The binder covers one flank of the HMA domain-containing protein from a Methylococcaceae bacterium: the target's first strand, the strand beside it, part of a helix and the end of the chain. Structures and outcomes alike come from model predictions, and none was measured in an experiment.

Target sequence: MTQSATFIVTGMKCGGCEKNVIQKLTALEGVISAVADYKEHYVSIEFKPEIIEIDDLEDAIIAAGFGVE

Starting binder, a 92-residue minibinder: SGSIEMFPDPKKNMIYLIAKNEKEPVRLAMRTSELLIDEIKKQTGVTLSSSDVKVVILFNEITGENFIHFKFRKPVKLTESIAKKVLKLVQQ

Predicted starting complex, target first:
Amino acid sequence: MTQSATFIVTGMKCGGCEKNVIQKLTALEGVISAVADYKEHYVSIEFKPEIIEIDDLEDAIIAAGFGVE
Amino acid sequence: SGSIEMFPDPKKNMIYLIAKNEKEPVRLAMRTSELLIDEIKKQTGVTLSSSDVKVVILFNEITGENFIHFKFRKPVKLTESIAKKVLKLVQQ
């Protein structure tokens, strides 16, 4: 089962930040794909909710150095 | 226009918004968060900042619905009155 979650994210300043957070998220078990947009201030993630929880996704974004509102 | 519904869940300290066929769910979520902060202050006296509101948008590809969750980092008295008032403002 696939679910999509979108987080409002602060602190991404360029395309390099987008690639970095995407790489960290897609390395997680249960994450299928991730999209980041620093201009529109979001990260959107497709994931398997039976494997990874929304709180773990948020924690990974924070661990990458960004704020989650 | 597409359908928009809003529901308080006071036990979870949350309000959620269901928006079908919404093309700009992030912008809707950000605007709704601001309206919720204002209305909560008006009805309850509790002052919140944007950092006090956690926003998560869940999209269901089968139904085309965006389930937008607003969880408050401080206890707030969430009522149907707040939800109904903000829903009306979002639809303007």
């Amino acid at each position: 089962m696939t679910q999509s979650a979108t987080f409002i994210v602060t602190g991404m300043k360029c395309g390099g930040c987008e690639k970095n957070v995407i790489q960290k998220l897609t390395a997680l078990e249960g994450v299928i794909s991730a999209v980041a947009d620093y201009k529109e201030h979001y990260v959107s993630i497709e994931f398997k909710p039976e494997i990874i929880e929304i709180d773990d996704l948020e924690d990974a974004i924070i661990a990458a150095g960004f704020g989650v509102e | 226009s597409g359908s928009i519904e809003m529901f308080p869940d006071p036990k979870k300290n949350m309000i959620y918004l269901i928006a079908k066929n919404e093309k700009e769910p992030v912008r809707l979520a950000m605007r709704t968060s601001e309206l919720l902060i204002d209305e909560i202050k008006k009805q309850t006296g509790v002052t919140l900042s944007s950092s006090d509101v956690k926003v998560v948008i869940l999209f269901n590809e089968i139904t085309g619905e965006n389930f937008i969750h607003f969880k408050f980092r401080k206890p707030v008295k969430l009522t149907e009155s707040i939800a109904k008032k903000v829903l009306k403002l979002v639809q303007q």

The binder's third strand pairs backbone to backbone with the target's first strand at S4 and T6, while its first helix rests against target I8 and Y42. Target glutamates E40, E58 and E69 border this surface. Each candidate mutates the running best, initially the starting binder, and is compared with it.

## Candidate 1: L58H

L58H is predicted to be damaging. Binder L58, on the third strand, packs against target A5 and I54, whereas the histidine variant has no reliable placement on the target. A polar ring is probably a poor match for this nonpolar patch.

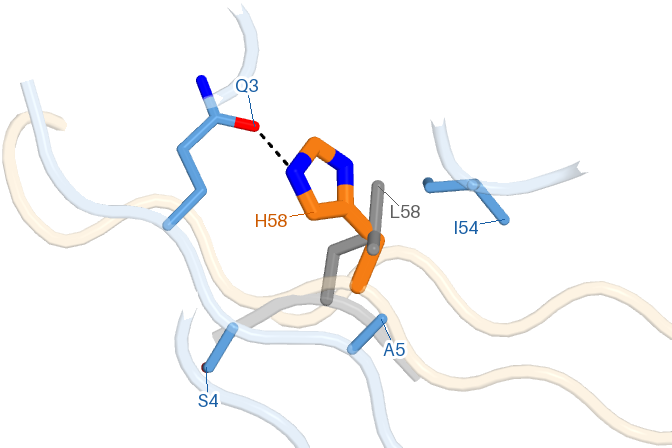
L58H near target Q3, S4, A5 and I54, with the old side chain gray, the new one orange and target residues blue. The close-ups each come from a single predicted structure, whose polar contacts are dashed; the text follows the consensus of the predictions, so the two can differ.

## Candidate 2: V55L

The calculation disfavors V55L. On the same strand, binder V55 packs against target I8 and makes a backbone hydrogen bond to E69. With leucine, the complex is not confidently modelled. Valine's compact, beta-branched shape may suit this strand position better.

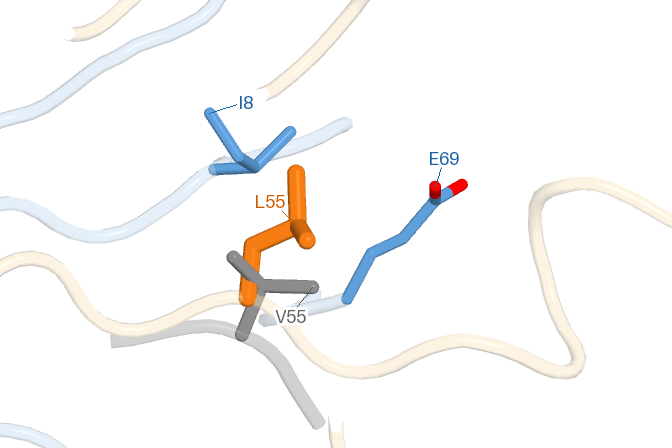
V55L beside target I8 and E69.

## Candidate 3: V26T

V26T is disfavored by the calculation. Binder V26, in the first helix, lies against target Y42. Threonine keeps the shape but trades a methyl for a hydroxyl, and no dependable binding mode emerges. The contact with the aromatic ring may need to stay nonpolar.

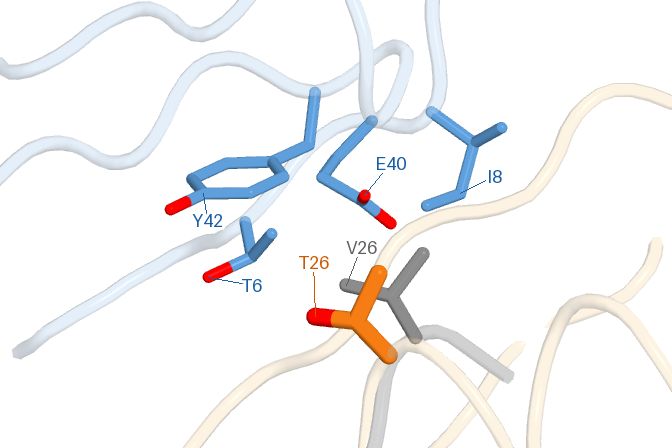
V26T with target T6, I8, E40 and Y42.

## Candidate 4: R73K

Though it keeps the charge, R73K is predicted to be damaging. Binder R73 sits in a loop and only grazes target E58, V68 and E69. The lysine variant docks without confidence, which such slight contacts do not readily explain.

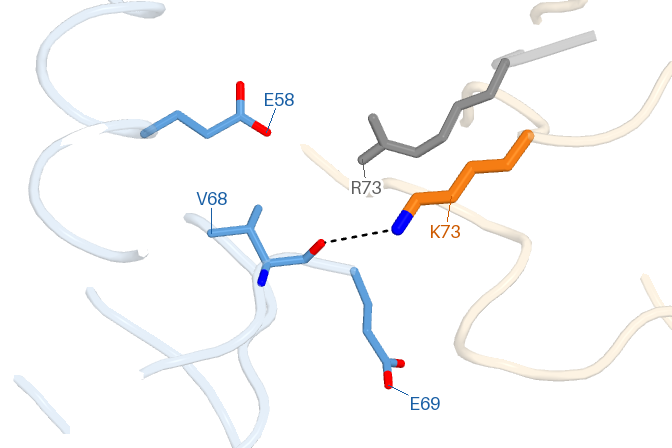
R73K near target E58, V68 and E69.

## Candidate 5: A29M

The calculation also disfavors A29M. Binder A29, in the first helix, has no persistent contact with the target, and methionine leaves the binder's placement uncertain. The larger side chain might crowd its neighbors, but the contacts offer no explanation.

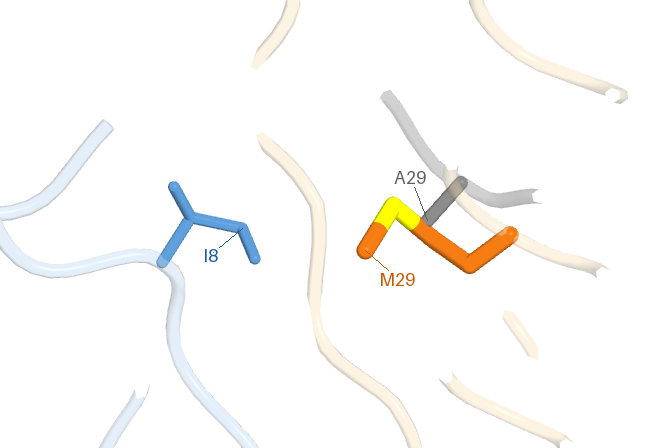
A29M near target I8.

## Candidate 6: L58V

L58V is predicted to be damaging, and no trustworthy complex replaces the packing of binder L58 against target A5 and I54. Valine is nonpolar but shorter, so this patch seems to need leucine's reach as well as its hydrophobicity.

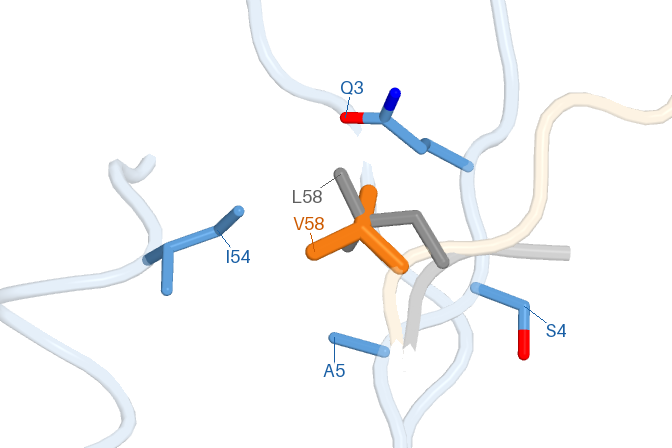
L58V with target Q3, S4, A5 and I54.

## Candidate 7: F59L

F59L is disfavored by the calculation. Binder F59 extends the strand pairing through a backbone hydrogen bond to target S4. Leucine could make the same bond, yet the docking becomes uncertain. The ring may support the binder's own structure, although the contacts do not show this.

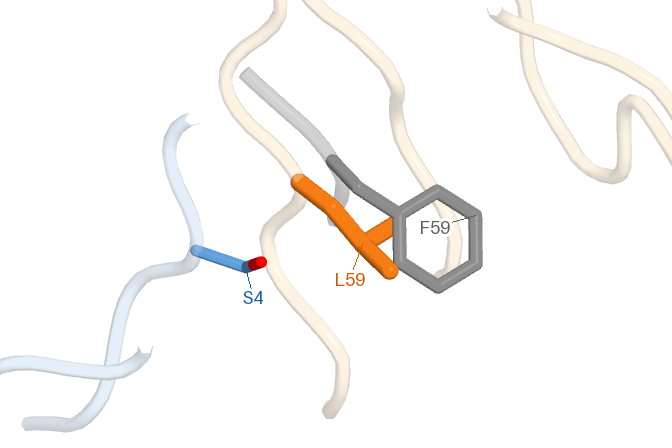
F59L beside target S4.

## Candidate 8: I57H

For I57H, the predicted effect is damaging. Binder I57, in the middle of the paired segment, both hydrogen-bonds to the backbone of target T6 and packs against that residue. Histidine gives no credible docked structure, perhaps because it lacks isoleucine's nonpolar, strand-favoring side chain.

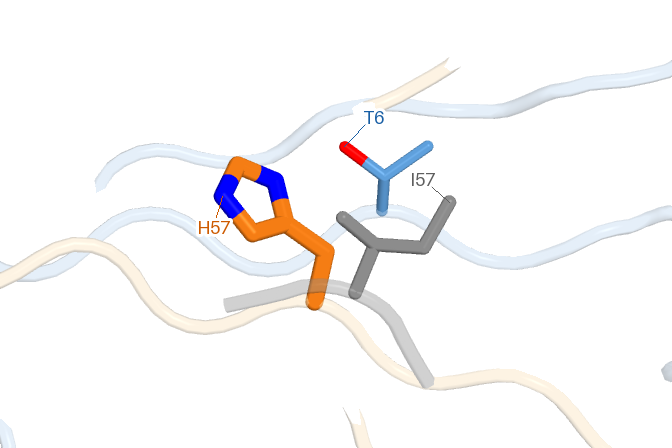
I57H beside target T6.

## Candidate 9: L58R

The calculation disfavors L58R. Arginine brings a long, charged side chain to where binder L58 meets target A5 and I54, and the binder no longer settles convincingly. Together with histidine and valine, this suggests that both size and nonpolar character matter here.

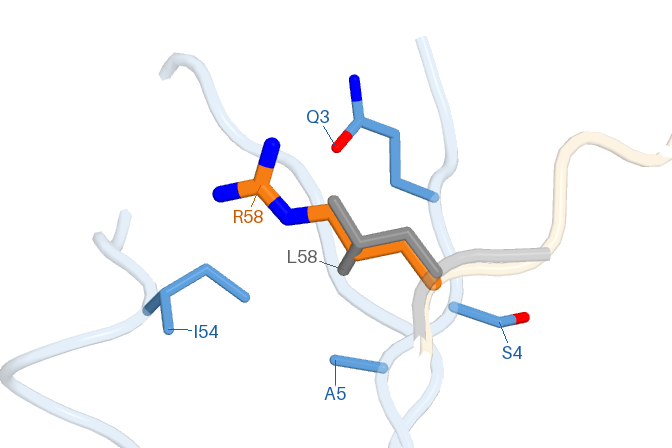
L58R with target Q3, S4, A5 and I54.

## Candidate 10: F59Q

F59Q is predicted to be damaging. Like leucine, glutamine could keep binder F59's backbone bond to target S4, but the modelled complex is unreliable. Polar and aliphatic replacements both fall short, hinting at a role for the aromatic ring. The starting binder remains the running best.

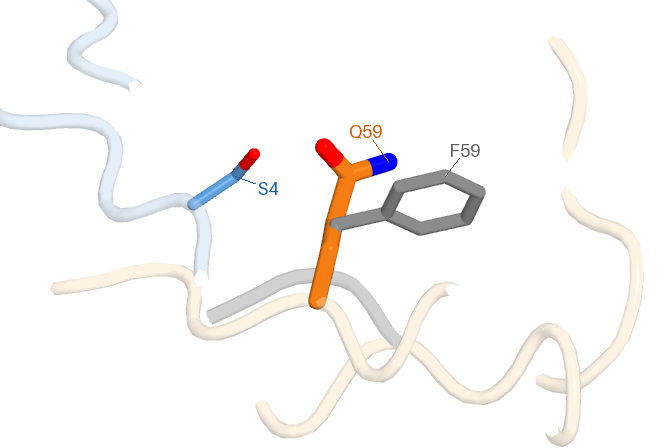
F59Q beside target S4.

## Candidate 11: M30K

M30K is strongly favored by the calculation. Binder M30, in the first helix, packs against target I8. Lysine keeps that packing and adds a hydrogen bond to the backbone of target E40. It probably suits this boundary because its hydrocarbon stem covers a nonpolar residue while its amine reaches a polar partner. M30K joins the running best.

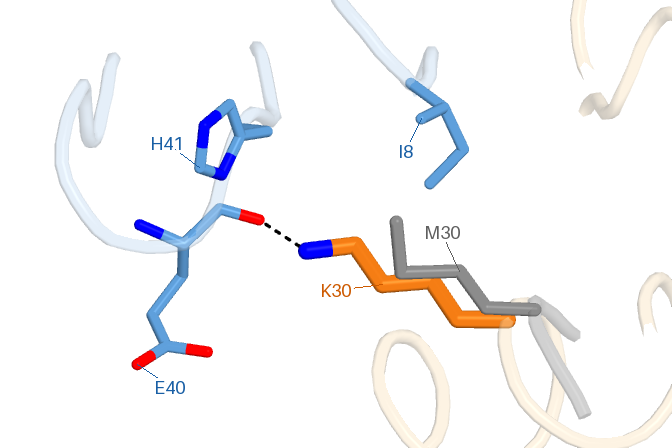
M30K with target I8, E40 and H41.

## Candidate 12: I68F

I68F is predicted to be highly advantageous. At this position in the binder's fourth strand, neither isoleucine nor phenylalanine steadily touches the target. Elsewhere, binder K54 gains packing against target V68, and binder R27 loses a salt bridge to target E40. The benefit is presumably indirect, perhaps through packing within the binder. The running best now carries M30K/I68F.

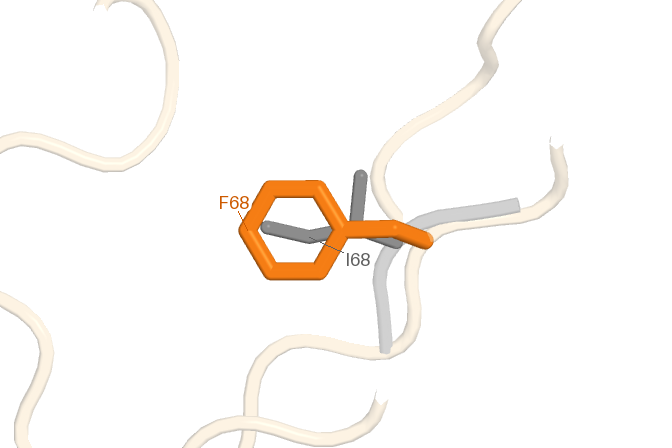
I68F, with no target residue close enough to be drawn.

## Candidate 13: K30L

The calculation strongly disfavors K30L. Binder K30 packs against target I8 and hydrogen-bonds to the E40 backbone, while leucine only brushes I8 and cannot form that bond. With methionine also inferior to lysine, the position appears to reward length and a polar tip together.

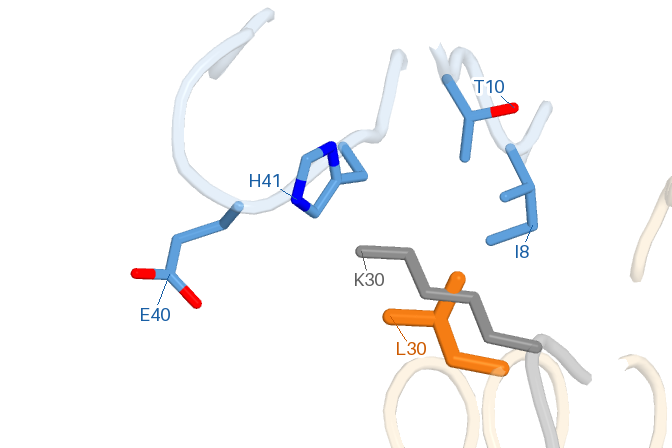
K30L with target I8, T10, E40 and H41.

## Candidate 14: V55L

Made this time on the M30K/I68F background, V55L is predicted to be severely damaging. Binder V55's packing on target I8 and backbone bond to E69 again give way to an uncertain complex. The same direction on both backgrounds suggests a real constraint on side-chain shape.

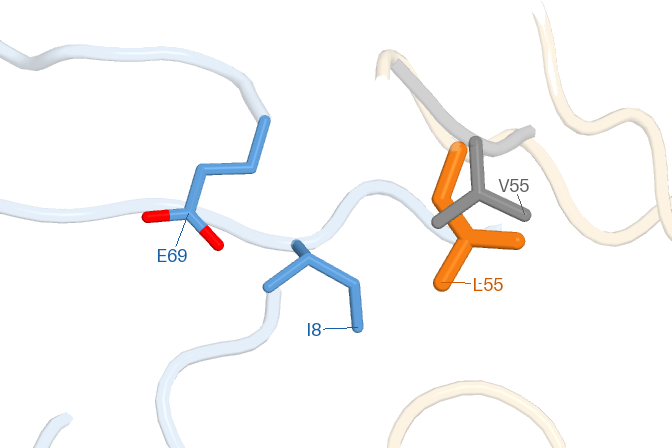
V55L next to target I8 and E69.

## Candidate 15: I57T

I57T is heavily disfavored by the calculation. Threonine is beta-branched like binder I57, but the pairing and packing with target T6 are no longer modelled with confidence. Branching alone seems insufficient, and both this result and I57H point to a need for nonpolar bulk.

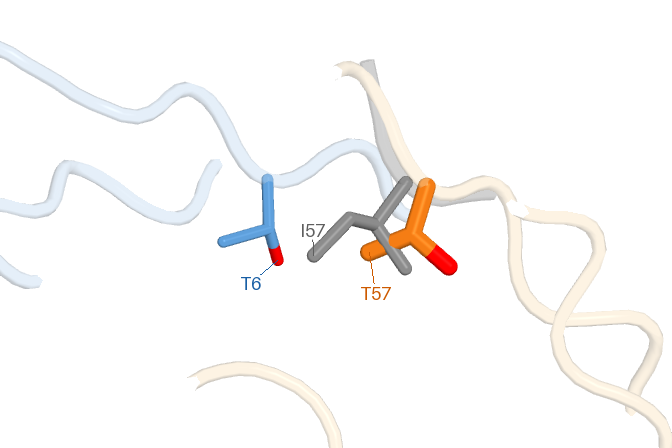
I57T beside target T6.

## Candidate 16: R73E

R73E is predicted to be damaging. In the running best, binder R73 hydrogen-bonds to the backbone of target V68. Glutamate makes no lasting contact, and binder K54 also stops packing against target E58. Repulsion from this acidic region may contribute, but lysine was disfavored earlier too, so arginine's reach or hydrogen-bonding geometry may matter beyond its charge.

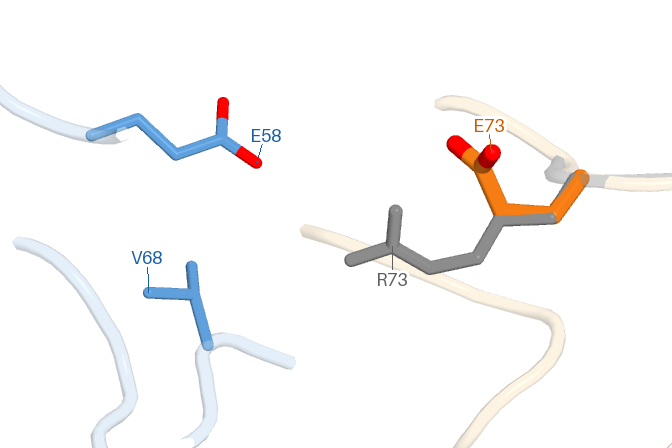
R73E near target E58 and V68.

## Candidate 17: K54Q

The calculation disfavors K54Q by a wide margin. Binder K54, on the third strand, packs against target E58, V68 and E69 and forms a salt bridge with E58. Glutamine hydrogen-bonds to E58 and still packs against E69, but loses the salt bridge and the remaining packing. A shorter, neutral side chain appears to be a poor substitute between these glutamates.

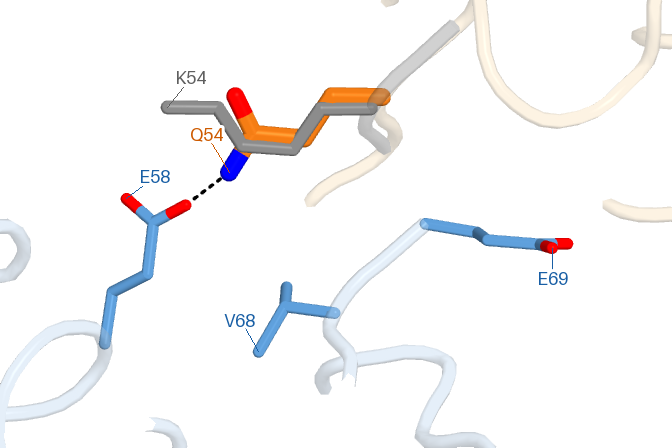
K54Q with target E58, V68 and E69.

## Candidate 18: S33K

S33K is predicted to be advantageous. Binder S33, in the first helix, has no steady contact with the target. Lysine reaches target E69, packing against it and forming a salt bridge, which likely accounts for the gain. S33K is carried forward.

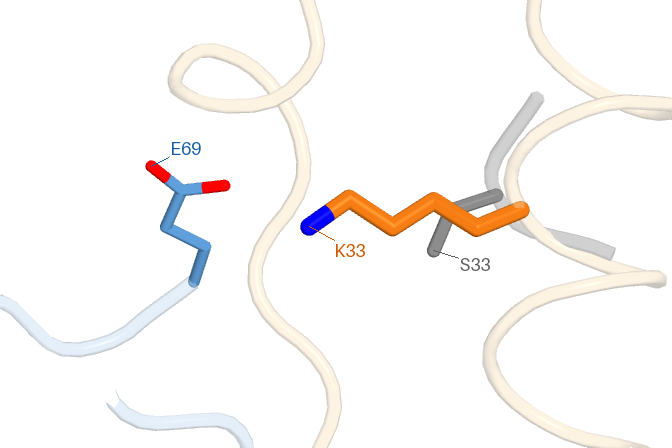
S33K beside target E69.

## What the target wants

The best design overall carries M30K/S33K/I68F. The calculation strongly favors it over the starting binder and models its interface with confidence.

Final binder: SGSIEMFPDPKKNMIYLIAKNEKEPVRLAKRTKELLIDEIKKQTGVTLSSSDVKVVILFNEITGENFFHFKFRKPVKLTESIAKKVLKLVQQ

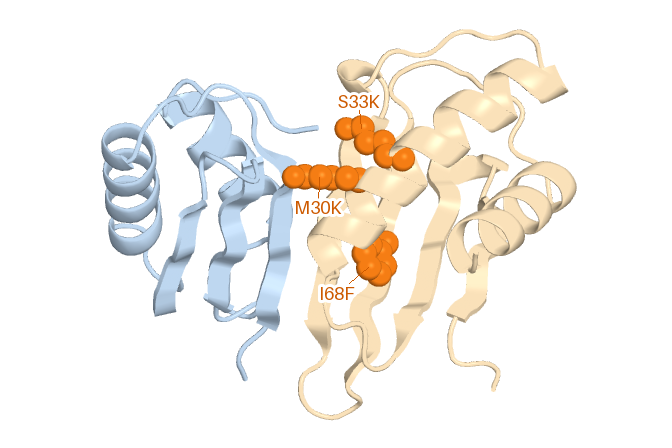
The whole final complex, with the target pale blue, the binder pale orange and the side chains that differ from the start as orange spheres.

The predictions favor a paired strand with closely fitted nonpolar side chains. Binder I57 and F59 hydrogen-bond to the backbone of target T6 and S4. Binder V55 packs against target I8, V56 against F7, I57 against T6, and L58 against A5 and I54, while V26 covers Y42 from the helix. V56 was never varied, so its requirements are untested.

Around that center, the predictions favor long, positive side chains facing the target's acidic border. In the final model, binder K30 packs against target I8 and engages E40 through both a backbone hydrogen bond and a salt bridge. Binder K54 pairs with target E58, K33 pairs with E69, and R73 hydrogen-bonds to the V68 backbone. Binder S50 also hydrogen-bonds to target E69. Away from the interface, phenylalanine is favored over isoleucine at binder position 68.

The calculations argue against polar residues at binder positions 26, 57, 58 and 59, neutral ones at 30 and 54, an acid at 73, and methionine at 29. Even the conservative swaps V55L, L58V, F59L and R73K are disfavored. Many of these mutations were tried only on the starting binder and left no dependable complex to inspect, so the reasons for them remain inferences.